# Fitting an antibody Fv to a DUF2283 domain-containing protein

The target, a DUF2283 domain-containing protein, had this sequence: MKIEYDPKHDLLNIEFISEEAIVDSVELDGVIIDYSKDGSIVAVEILDAGKRTTKNPLDLLNLTIVKEKAVA

The starting binder was this antibody Fv: VH: QVQLKESGPGLVAPSQSLSITCTVSGFEDDFPPAHWVRQPPGKGLEWLGMMIVLGIVQYNSALKSRLSISKDNSKSQVFLKMNSLQTDDTAMYYCASLEHDDSGRKLYWGQGTSVTVSS VL: DIVMTQSPSSLAMSVGQKVTMNCKSSQSVFRVRLGKSLAAWYQQKPGQSPKLLIYFNSNRASGVPDRFIGSGSGTDFTLTISSVEAEDLADYFCQQGFITPRTFGGGTKVEIK

Modelled complex:
């Protein structure tokens, strides 16, 4: 998985599948979803990403593994 | 060879509905994405909407309330329906399909079907 | 909506001359995932359906002659015909494929003297 931010255009790209060809894309409220031939989501590109956060999206990036805690 | 052919009513009265069928042939296994575009006489091109391979439809927001795009995979057909026609909906209506990969891209157009909205 | 503004609206050239036309988008049409601007150019000869010439700003579609050259970046895009031929008599349209609705420029009519 690759995460790219273009500060010139304020675009955040989240790529799930590298080098897979995109055959279709759908845009919903400034979020572009890219599909492969088999219907898999290849990438999501978010427009105006900095406007959706209070700071540069990459400065706020926090990668956390969330684990379900056992219930007593 | 990929071919697209539009079939429509020709002449339609105002306030009536338009239905156009795009028949697609020459594709192997996949039914390719379909776009609808219109061109009023002597004017430029206006994108109406599209259906991607997965069947998700996107519409031109200015026309969305009057448009419906659907398909019948068993007949290799894509349909455009437009309600509440007015005289300014007079145009040549095209369907188009895109075949692409990273090395090349080809856009197949139908020859168009003329629609006149008149009393 | 993204507005695509074309100039000039018409021009007339002799065979062999260089033709240049411009298209300006009201906002960026750049896709990070593709590393490309989603600007396209179409040719429409009299009485015919449009034909794709250029996609991704600079890529020629299959079967398009090398004399058709797309260039530009940001919001400014150019179609160049390096040495115009008589068969290039047509209207030319730019188009953005970045967001919905897809939008076309108003066109440039190319006439051959």
């Amino acid at each position: 998985m690759k995460i790219e931010y273009d500060p010139k255009h304020d675009l955040l790209n989240i790529e799930f599948i590298s080098e897979e060809a995109i055959v279709d894309s759908v845009e919903l409220d400034g979020v572009i979803i890219d599909y492969s031939k088999d219907g898999s989501i290849v990438a999501v590109e978010i427009l105006d990403a900095g406007k959706r956060t209070t700071k540069n999206p990459l400065d706020l990036l926090n990668l956390t593994i969330v684990k379900e805690k056992a219930v007593a | 060879q990929v071919q697209l052919k539009e079939s429509g009513p020709g002449l339609v009265a105002p306030s009536q509905s338009l239905s156009i069928t795009c028949t697609v042939s020459g594709f192997e296994d996949d039914f390719p994405p379909a776009h609808w575009v219109r061109q009023p006489p002597g004017k430029g091109l206006e994108w109406l909407g599209m259906m991607i391979v997965l069947g998700i439809v996107q519409y031109n927001s200015a026309l969305k309330s009057r448009l419906s795009i659907s398909k019948d995979n068993s007949k290799s057909q894509v349909f455009l329906k437009m309600n509440s026609l007015q005289t300014d909906d007079t145009a040549m209506y095209y369907c188009a399909s895109l075949e692409h990969d990273d090395s090349g891209r080809k856009l197949y157009w139908g020859q168009g079907t003329s629609v006149t909205v008149s009393s | 909506d993204i507005v695509m503004t074309q100039s000039p609206s018409s021009l007339a050239m002799s065979v062999g001359q260089k033709v240049t036309m411009n298209c300006k988008s009201s906002q960026s049409v750049f896709r990070v995932r593709l590393g490309k601007s989603l600007a396209a150019w179409y040719q429409q000869k009299p009485g015919q359906s449009p034909k794709l010439l250029i996609y991704f700003n600079s890529n020629r579609a299959s079967g398009v002659p090398d004399r058709f050259i797309g260039s530009g970046s940001g919001t400014d895009f150019t179609l160049t015909i390096s040495s115009v031929e008589a068969e290039d008599l047509a209207d030319y349209f730019c188009q953005q494929g970045f967001i919905t609705p897809r939008t076309f420029g108003g066109g440039t009519k190319v006439e051959i003297k």

The site spanned the target's strands and nearby loops, mixing acidic residues such as D24, D34 and E45 with hydrophobic ones such as L11, V26 and I32. The heavy chain sat around V23 to V26 and Y35, while the light chain's CDR-L1 reached from H9 across to I22.

Binder residues carry H: or L: for the heavy or light chain, and target residues have no prefix. Numbering is sequential along each chain. All structures and outcomes here were predicted computationally, and none was tested experimentally. Each design was made from the best one so far, called the template, and compared with it.

## CDR-H2 and the patch at V26 and Y35

Carrying H:I56W and L:I99N, the first design was predicted to be a weaker binder than the template. H:I56 had rested against V26 and Y35, and L:I99 against E27. The variant could not be placed reliably on the target, so either the bulky tryptophan or the polar asparagine might have been responsible.

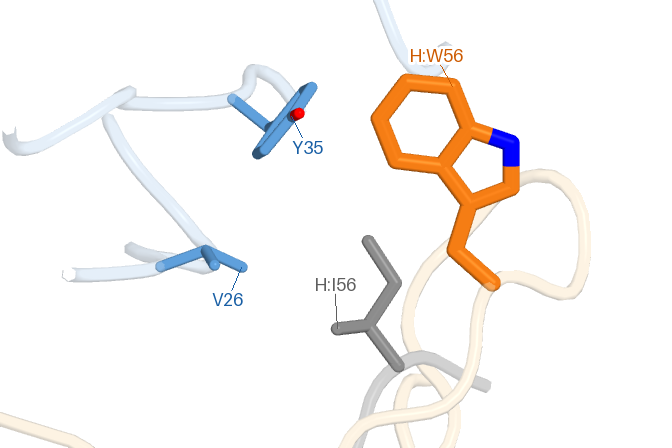
H:I56W beside V26 and Y35, with the old side chain in gray, the new one in orange and target residues in blue. In every panel, a dashed line is a polar contact in that particular model; only those that persist from model to model count as bonds in the text.

For H:P33L with H:I56W, the prediction was impaired binding. H:P33 had only grazed D24, and again no dependable pose emerged. The shared tryptophan hinted that a large ring fitted poorly against V26 and Y35, although it was never tried alone. The starting Fv remained the template.

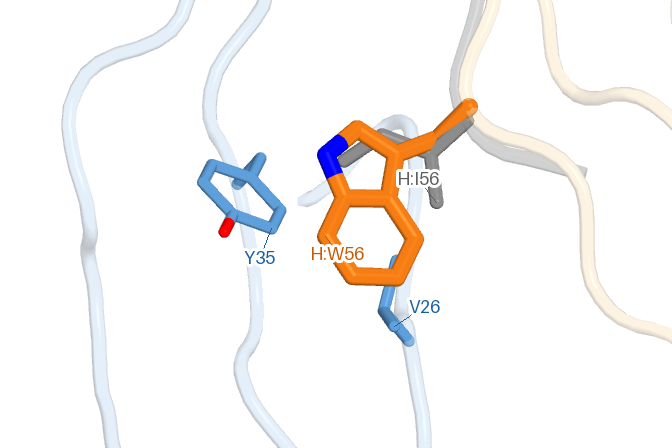
H:I56W in the second design, with V26 and Y35.

## CDR-H3 and CDR-L1 among the acidic residues

Predicted binding by the H:L98R variant surpassed that of the template. The leucine had made no lasting contact, whereas the arginine formed a salt bridge with D24 and a hydrogen bond to the V23 backbone. Nearby, H:D102 gained a backbone-to-backbone hydrogen bond with I22, and H:R105 a hydrogen bond to S25. A polar side chain here seemed to help CDR-H3 settle against the target. This design became the template.

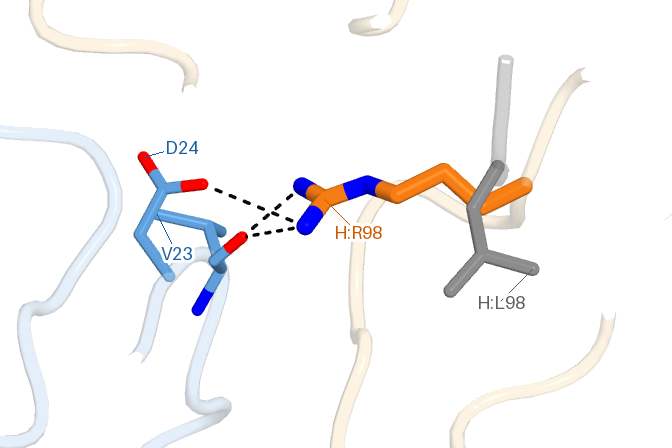
H:L98R next to V23 and D24.

With H:D30N and L:V32L, the Fv was expected to be a stronger binder than the template. H:N30 gave up a faint contact with K37. L:L32 kept the valine's packing against E4, L11 and N13 and its backbone hydrogen bond to E45, but now leaned on D6 instead of E45, while L:S28 eased off H9. The longer leucine may have filled this surface better, though neither substitution was isolated. Both were carried forward.

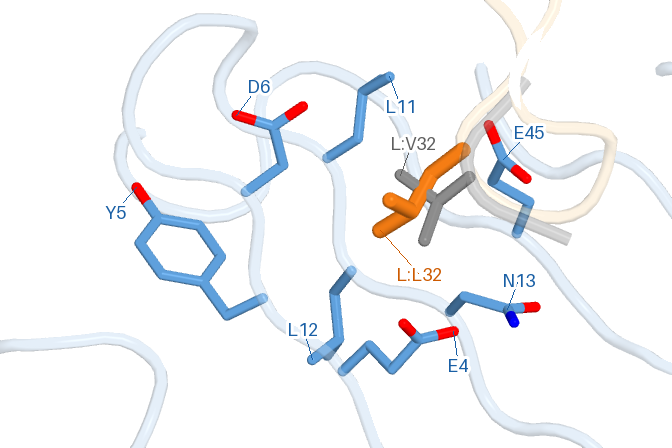
L:V32L among E4, D6, L11, N13 and E45.

For H:R105K, the model indicated unaltered binding. In this template the arginine only brushed S25 and I32, and the lysine found no steady partner. H:P33 moved against D24, and H:D102 lost its backbone bond to I22. Little seemed to depend on the arginine, and the template stood.

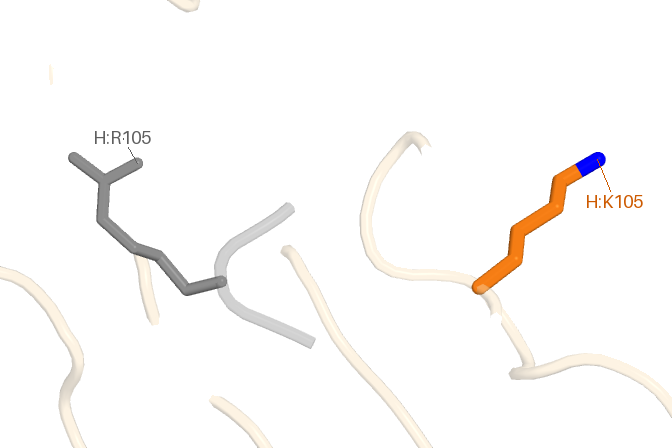
H:R105K, with the old binder laid onto the new pose and no target residue close enough to draw.

Computed binding by the variant with L:S28Y and L:R31Y fell far behind that of the template. L:Y28 packed more fully against H9, but L:Y31 lost the arginine's salt bridges to D34 and E45 and its contact with I32, retaining only packing against E45. L:F30 reached L11, while L:R33 slipped off N13 and A43. The added aromatic contact apparently could not replace a positive charge between two carboxylates.

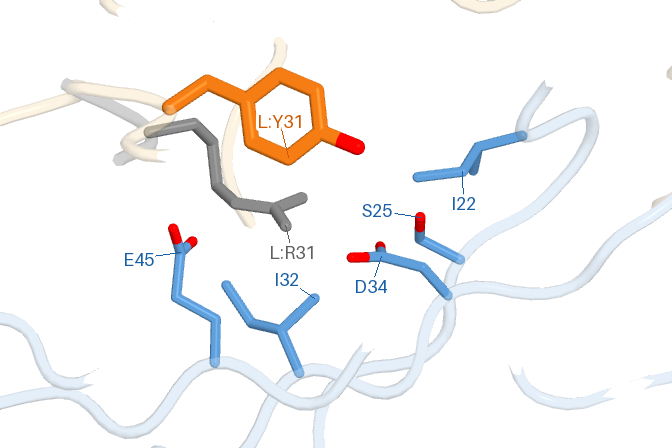
L:R31Y near I32, D34 and E45.

Carrying H:R98Y and H:D102L, the binder was predicted to be little different from the template. The tyrosine hydrogen-bonded to D24, replacing the arginine's salt bridge and V23 contacts. H:L102 removed a negative charge near D24 but lost the backbone bond to I22, and the L:T100 backbone gained a hydrogen bond to E27. Gains and losses may have cancelled, and neither substitution was kept.

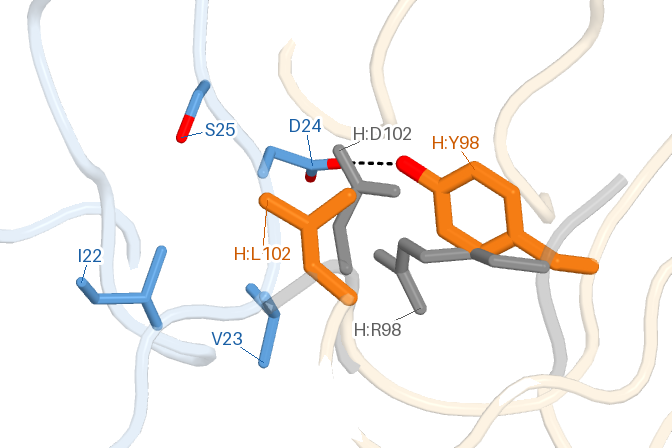
H:D102L and H:R98Y along I22, V23, D24 and S25.

The prediction for L:F30K was impaired binding. The phenylalanine had lain against H9, and the lysine instead formed a salt bridge with D6. Elsewhere, L:T100 gained its bond to E27 and H:D102 lost its bond to I22. Charged groups pay a price for shedding water, so the new ion pair was plausibly worth less than the ring's packing.

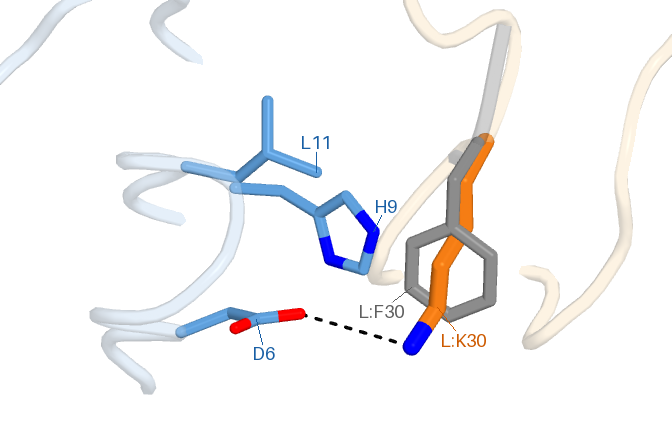
L:F30K with D6, H9 and L11.

Modelled binding by the H:R98T variant resembled that of the template. Threonine made no consistent target contact, and the bond from H:D102 to I22 disappeared too, so the contacts did not explain the result. The salt bridge to D24 looked dispensable, and the earlier gain at this position may have owed something to removing leucine. The template kept its arginine.

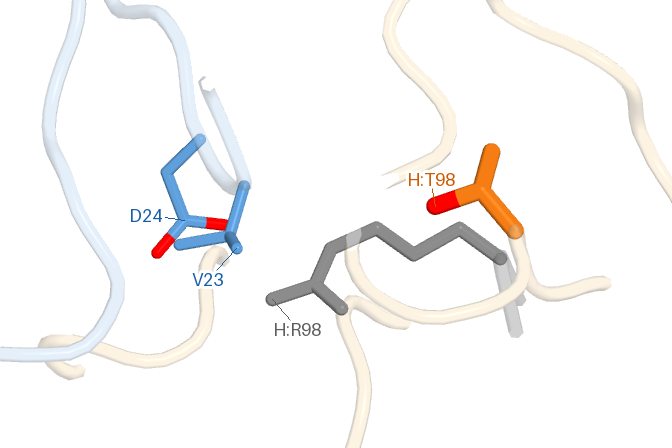
H:R98T next to V23 and D24.

With L:R33Q and L:G35R, the Fv was predicted to be a stronger binder than the template. L:R33 had packed against N13, E15, I22 and A43 and bonded to the E20 backbone. The glutamine let go of I22 and E20 but hydrogen-bonded to N13 and E15, preserving the backbone bond to E45. Where glycine had offered no stable contact, L:R35 formed a salt bridge with E4, despite the positive K2 nearby. H:D29 also gained a salt bridge with K37. Better polar pairing at either substituted position could explain the gain, and both substitutions entered the template.

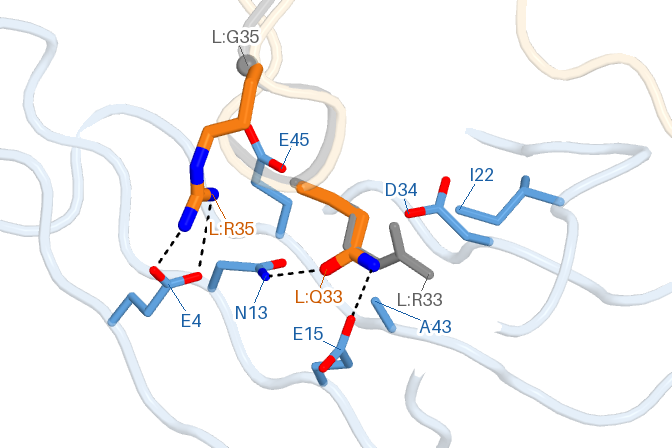
L:R33Q and L:G35R with E4, N13, E15, A43 and E45.

## CDR-H3 beside I22 and K37

For H:S103I with L:G97S, the model suggested essentially unaltered binding. H:S103 had shared a backbone hydrogen bond with I22, which the isoleucine exchanged for packing against the same residue, apparently an even trade. Neither glycine nor serine at L:97 engaged the target, though L:T100 bonded to E27. The pair was not retained.

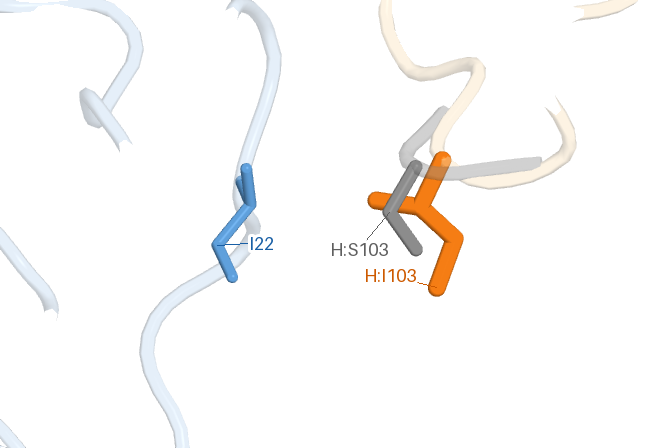
H:S103I beside I22.

Predicted binding by the H:H100Q variant was close to that of the template. The histidine had only skimmed K37, and the glutamine held no contact, suggesting that this position contributed little. L:T100 gained its bond to E27 as H:R105 lost one to S25.

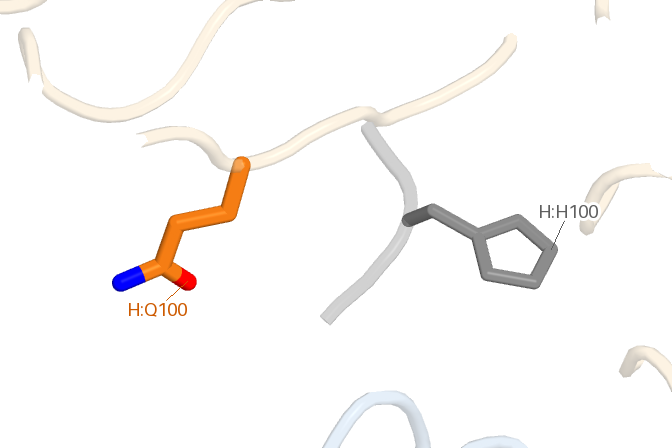
H:H100Q, with the old binder overlaid on the new pose and no target residue near enough to show.

Carrying H:H100Q and H:S103I together, the binder was expected to be on a par with the template. The glutamine lightly touched V23 and K37, and the isoleucine grazed I22 without the serine's backbone bond. K37 switched its salt bridge from H:D29 to H:D101. This loop seemed able to rearrange its contacts at little cost, and the template stayed unchanged.

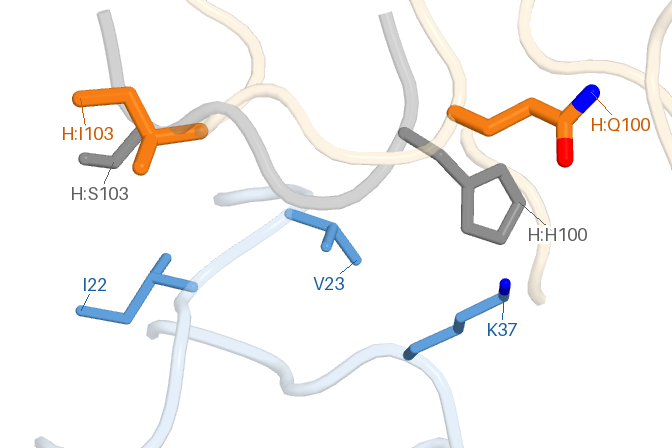
H:S103I and H:H100Q near I22, V23 and K37.

## The light chain from H9 to L47

For L:F30N with L:L32S, the prediction was severely impaired binding. The phenylalanine had covered H9, and the leucine had sat among E4, D6, L11 and N13. No trustworthy pose was found with the smaller, polar replacements, suggesting that CDR-L1 needed nonpolar bulk at one or both positions.

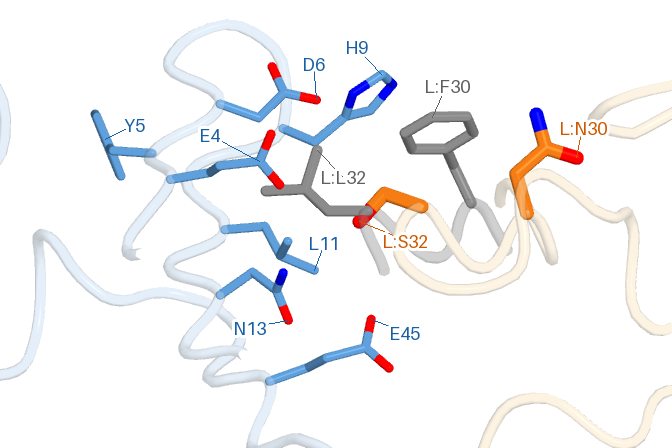
L:L32S and L:F30N with E4, D6, H9, L11 and N13.

Computed binding by the variant with L:R31V and L:F98N trailed that of the template by a wide margin. L:R31 had paired with D34 and E45, and L:F98 had packed against I32 and L47. The new complex was too uncertain for its contacts to be read. Valine cannot form salt bridges and asparagine offers little hydrophobic surface, so either loss could have mattered.

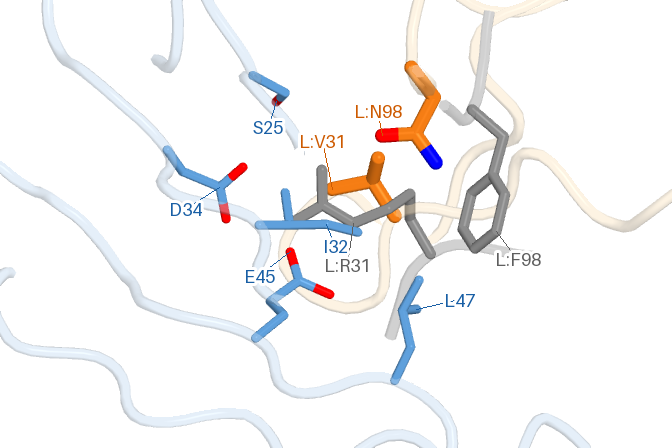
L:R31V and L:F98N near I32, D34, E45 and L47.

With H:R98Q and L:R31Q, the Fv was predicted to be a weaker binder than the template. H:Q98 kept only glancing contact with V23 and D24. L:Q31 still reached D34 and E45, but through neutral hydrogen bonds, and it left I32. New contacts from H:D101 to K37 and from L:Q33 to E45 did not appear to compensate. Since H:R98 had been replaceable earlier, the lost charge at L:31 was the likelier cause.

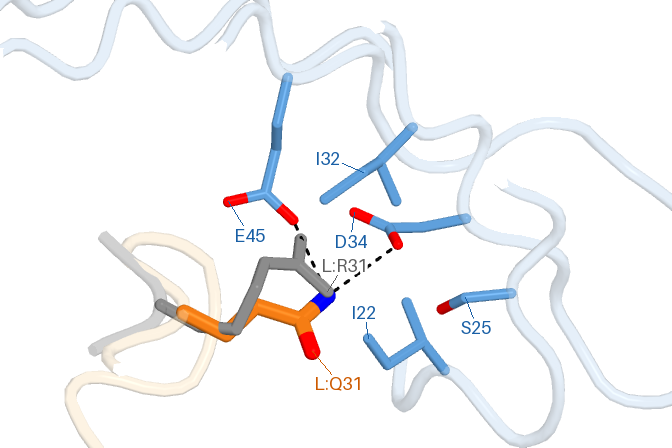
L:R31Q with I32, D34 and E45.

## The heavy chain along V23 to V26

The model returned much the same binding for H:R98Y with H:R105H. Tyrosine again replaced the arginine's contacts with a hydrogen bond to D24, the histidine lost the bond to S25, and L:T100 gained its bond to E27. Neither positive charge in CDR-H3 appeared essential, but the pair was not adopted.

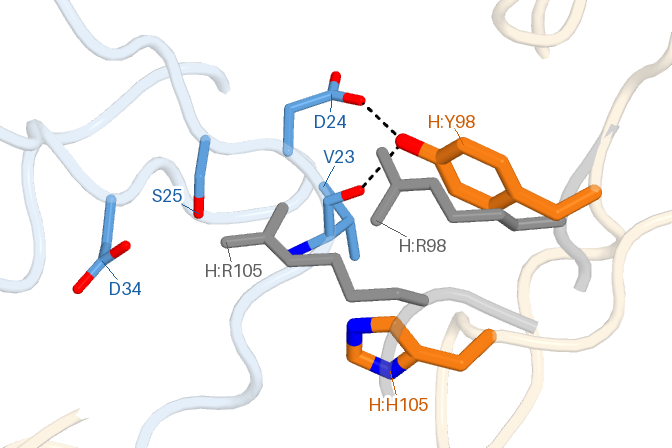
H:R98Y and H:R105H near V23, D24, S25 and D34.

Predicted binding by the H:I56Q variant resembled that of the template, which stayed in place. The isoleucine had packed against V26, while the glutamine only brushed V26 and Y35. Close hydrophobic contact at this position therefore seemed optional.

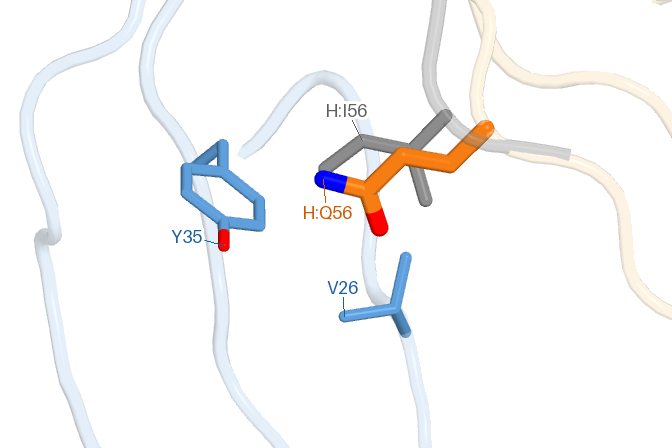
H:I56Q beside V26 and Y35.

## The whole interface

The best design combined H:D30N, H:L98R, L:V32L, L:R33Q and L:G35R. It had a confidently modelled interface and was predicted to bind far better than the starting Fv.

Its sequence was: VH: QVQLKESGPGLVAPSQSLSITCTVSGFEDNFPPAHWVRQPPGKGLEWLGMMIVLGIVQYNSALKSRLSISKDNSKSQVFLKMNSLQTDDTAMYYCASREHDDSGRKLYWGQGTSVTVSS VL: DIVMTQSPSSLAMSVGQKVTMNCKSSQSVFRLQLRKSLAAWYQQKPGQSPKLLIYFNSNRASGVPDRFIGSGSGTDFTLTISSVEAEDLADYFCQQGFITPRTFGGGTKVEIK

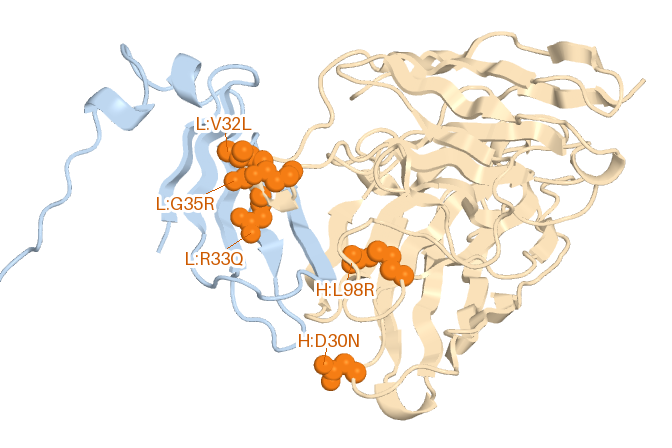
The final complex, with the target in pale blue, the binder in pale orange and side chains that differ from the start as orange spheres.

The predictions favored a CDR-L1 that combined charge with packing: arginine at L:31 between D34 and E45, an aromatic ring at L:30 against H9, and leucine at L:32 over L11. Glutamine at L:33 and arginine at L:35, favored as a pair, added polar partners for N13, E15 and E4. L:F98 covered I32 and L47. Of these positions only L:30 was changed alone, so the other preferences were inferred from paired substitutions.

On the heavy chain, H:I52, H:V53, H:L54 and H:Q58 contacted the surface around D24, V26 and Y35 but were never varied. CDR-H3 was forgiving. At H:98, arginine was favored over leucine, yet threonine served about as well, as did tyrosine in paired designs. H:56 accepted isoleucine or glutamine.

The predictions argued against removing the charge at L:31, trading the ring at L:30 for a salt bridge and, more tentatively, placing tryptophan at H:56. They also disfavored designs that put small polar residues in place of the light chain's hydrophobic contacts, even on a target this acidic.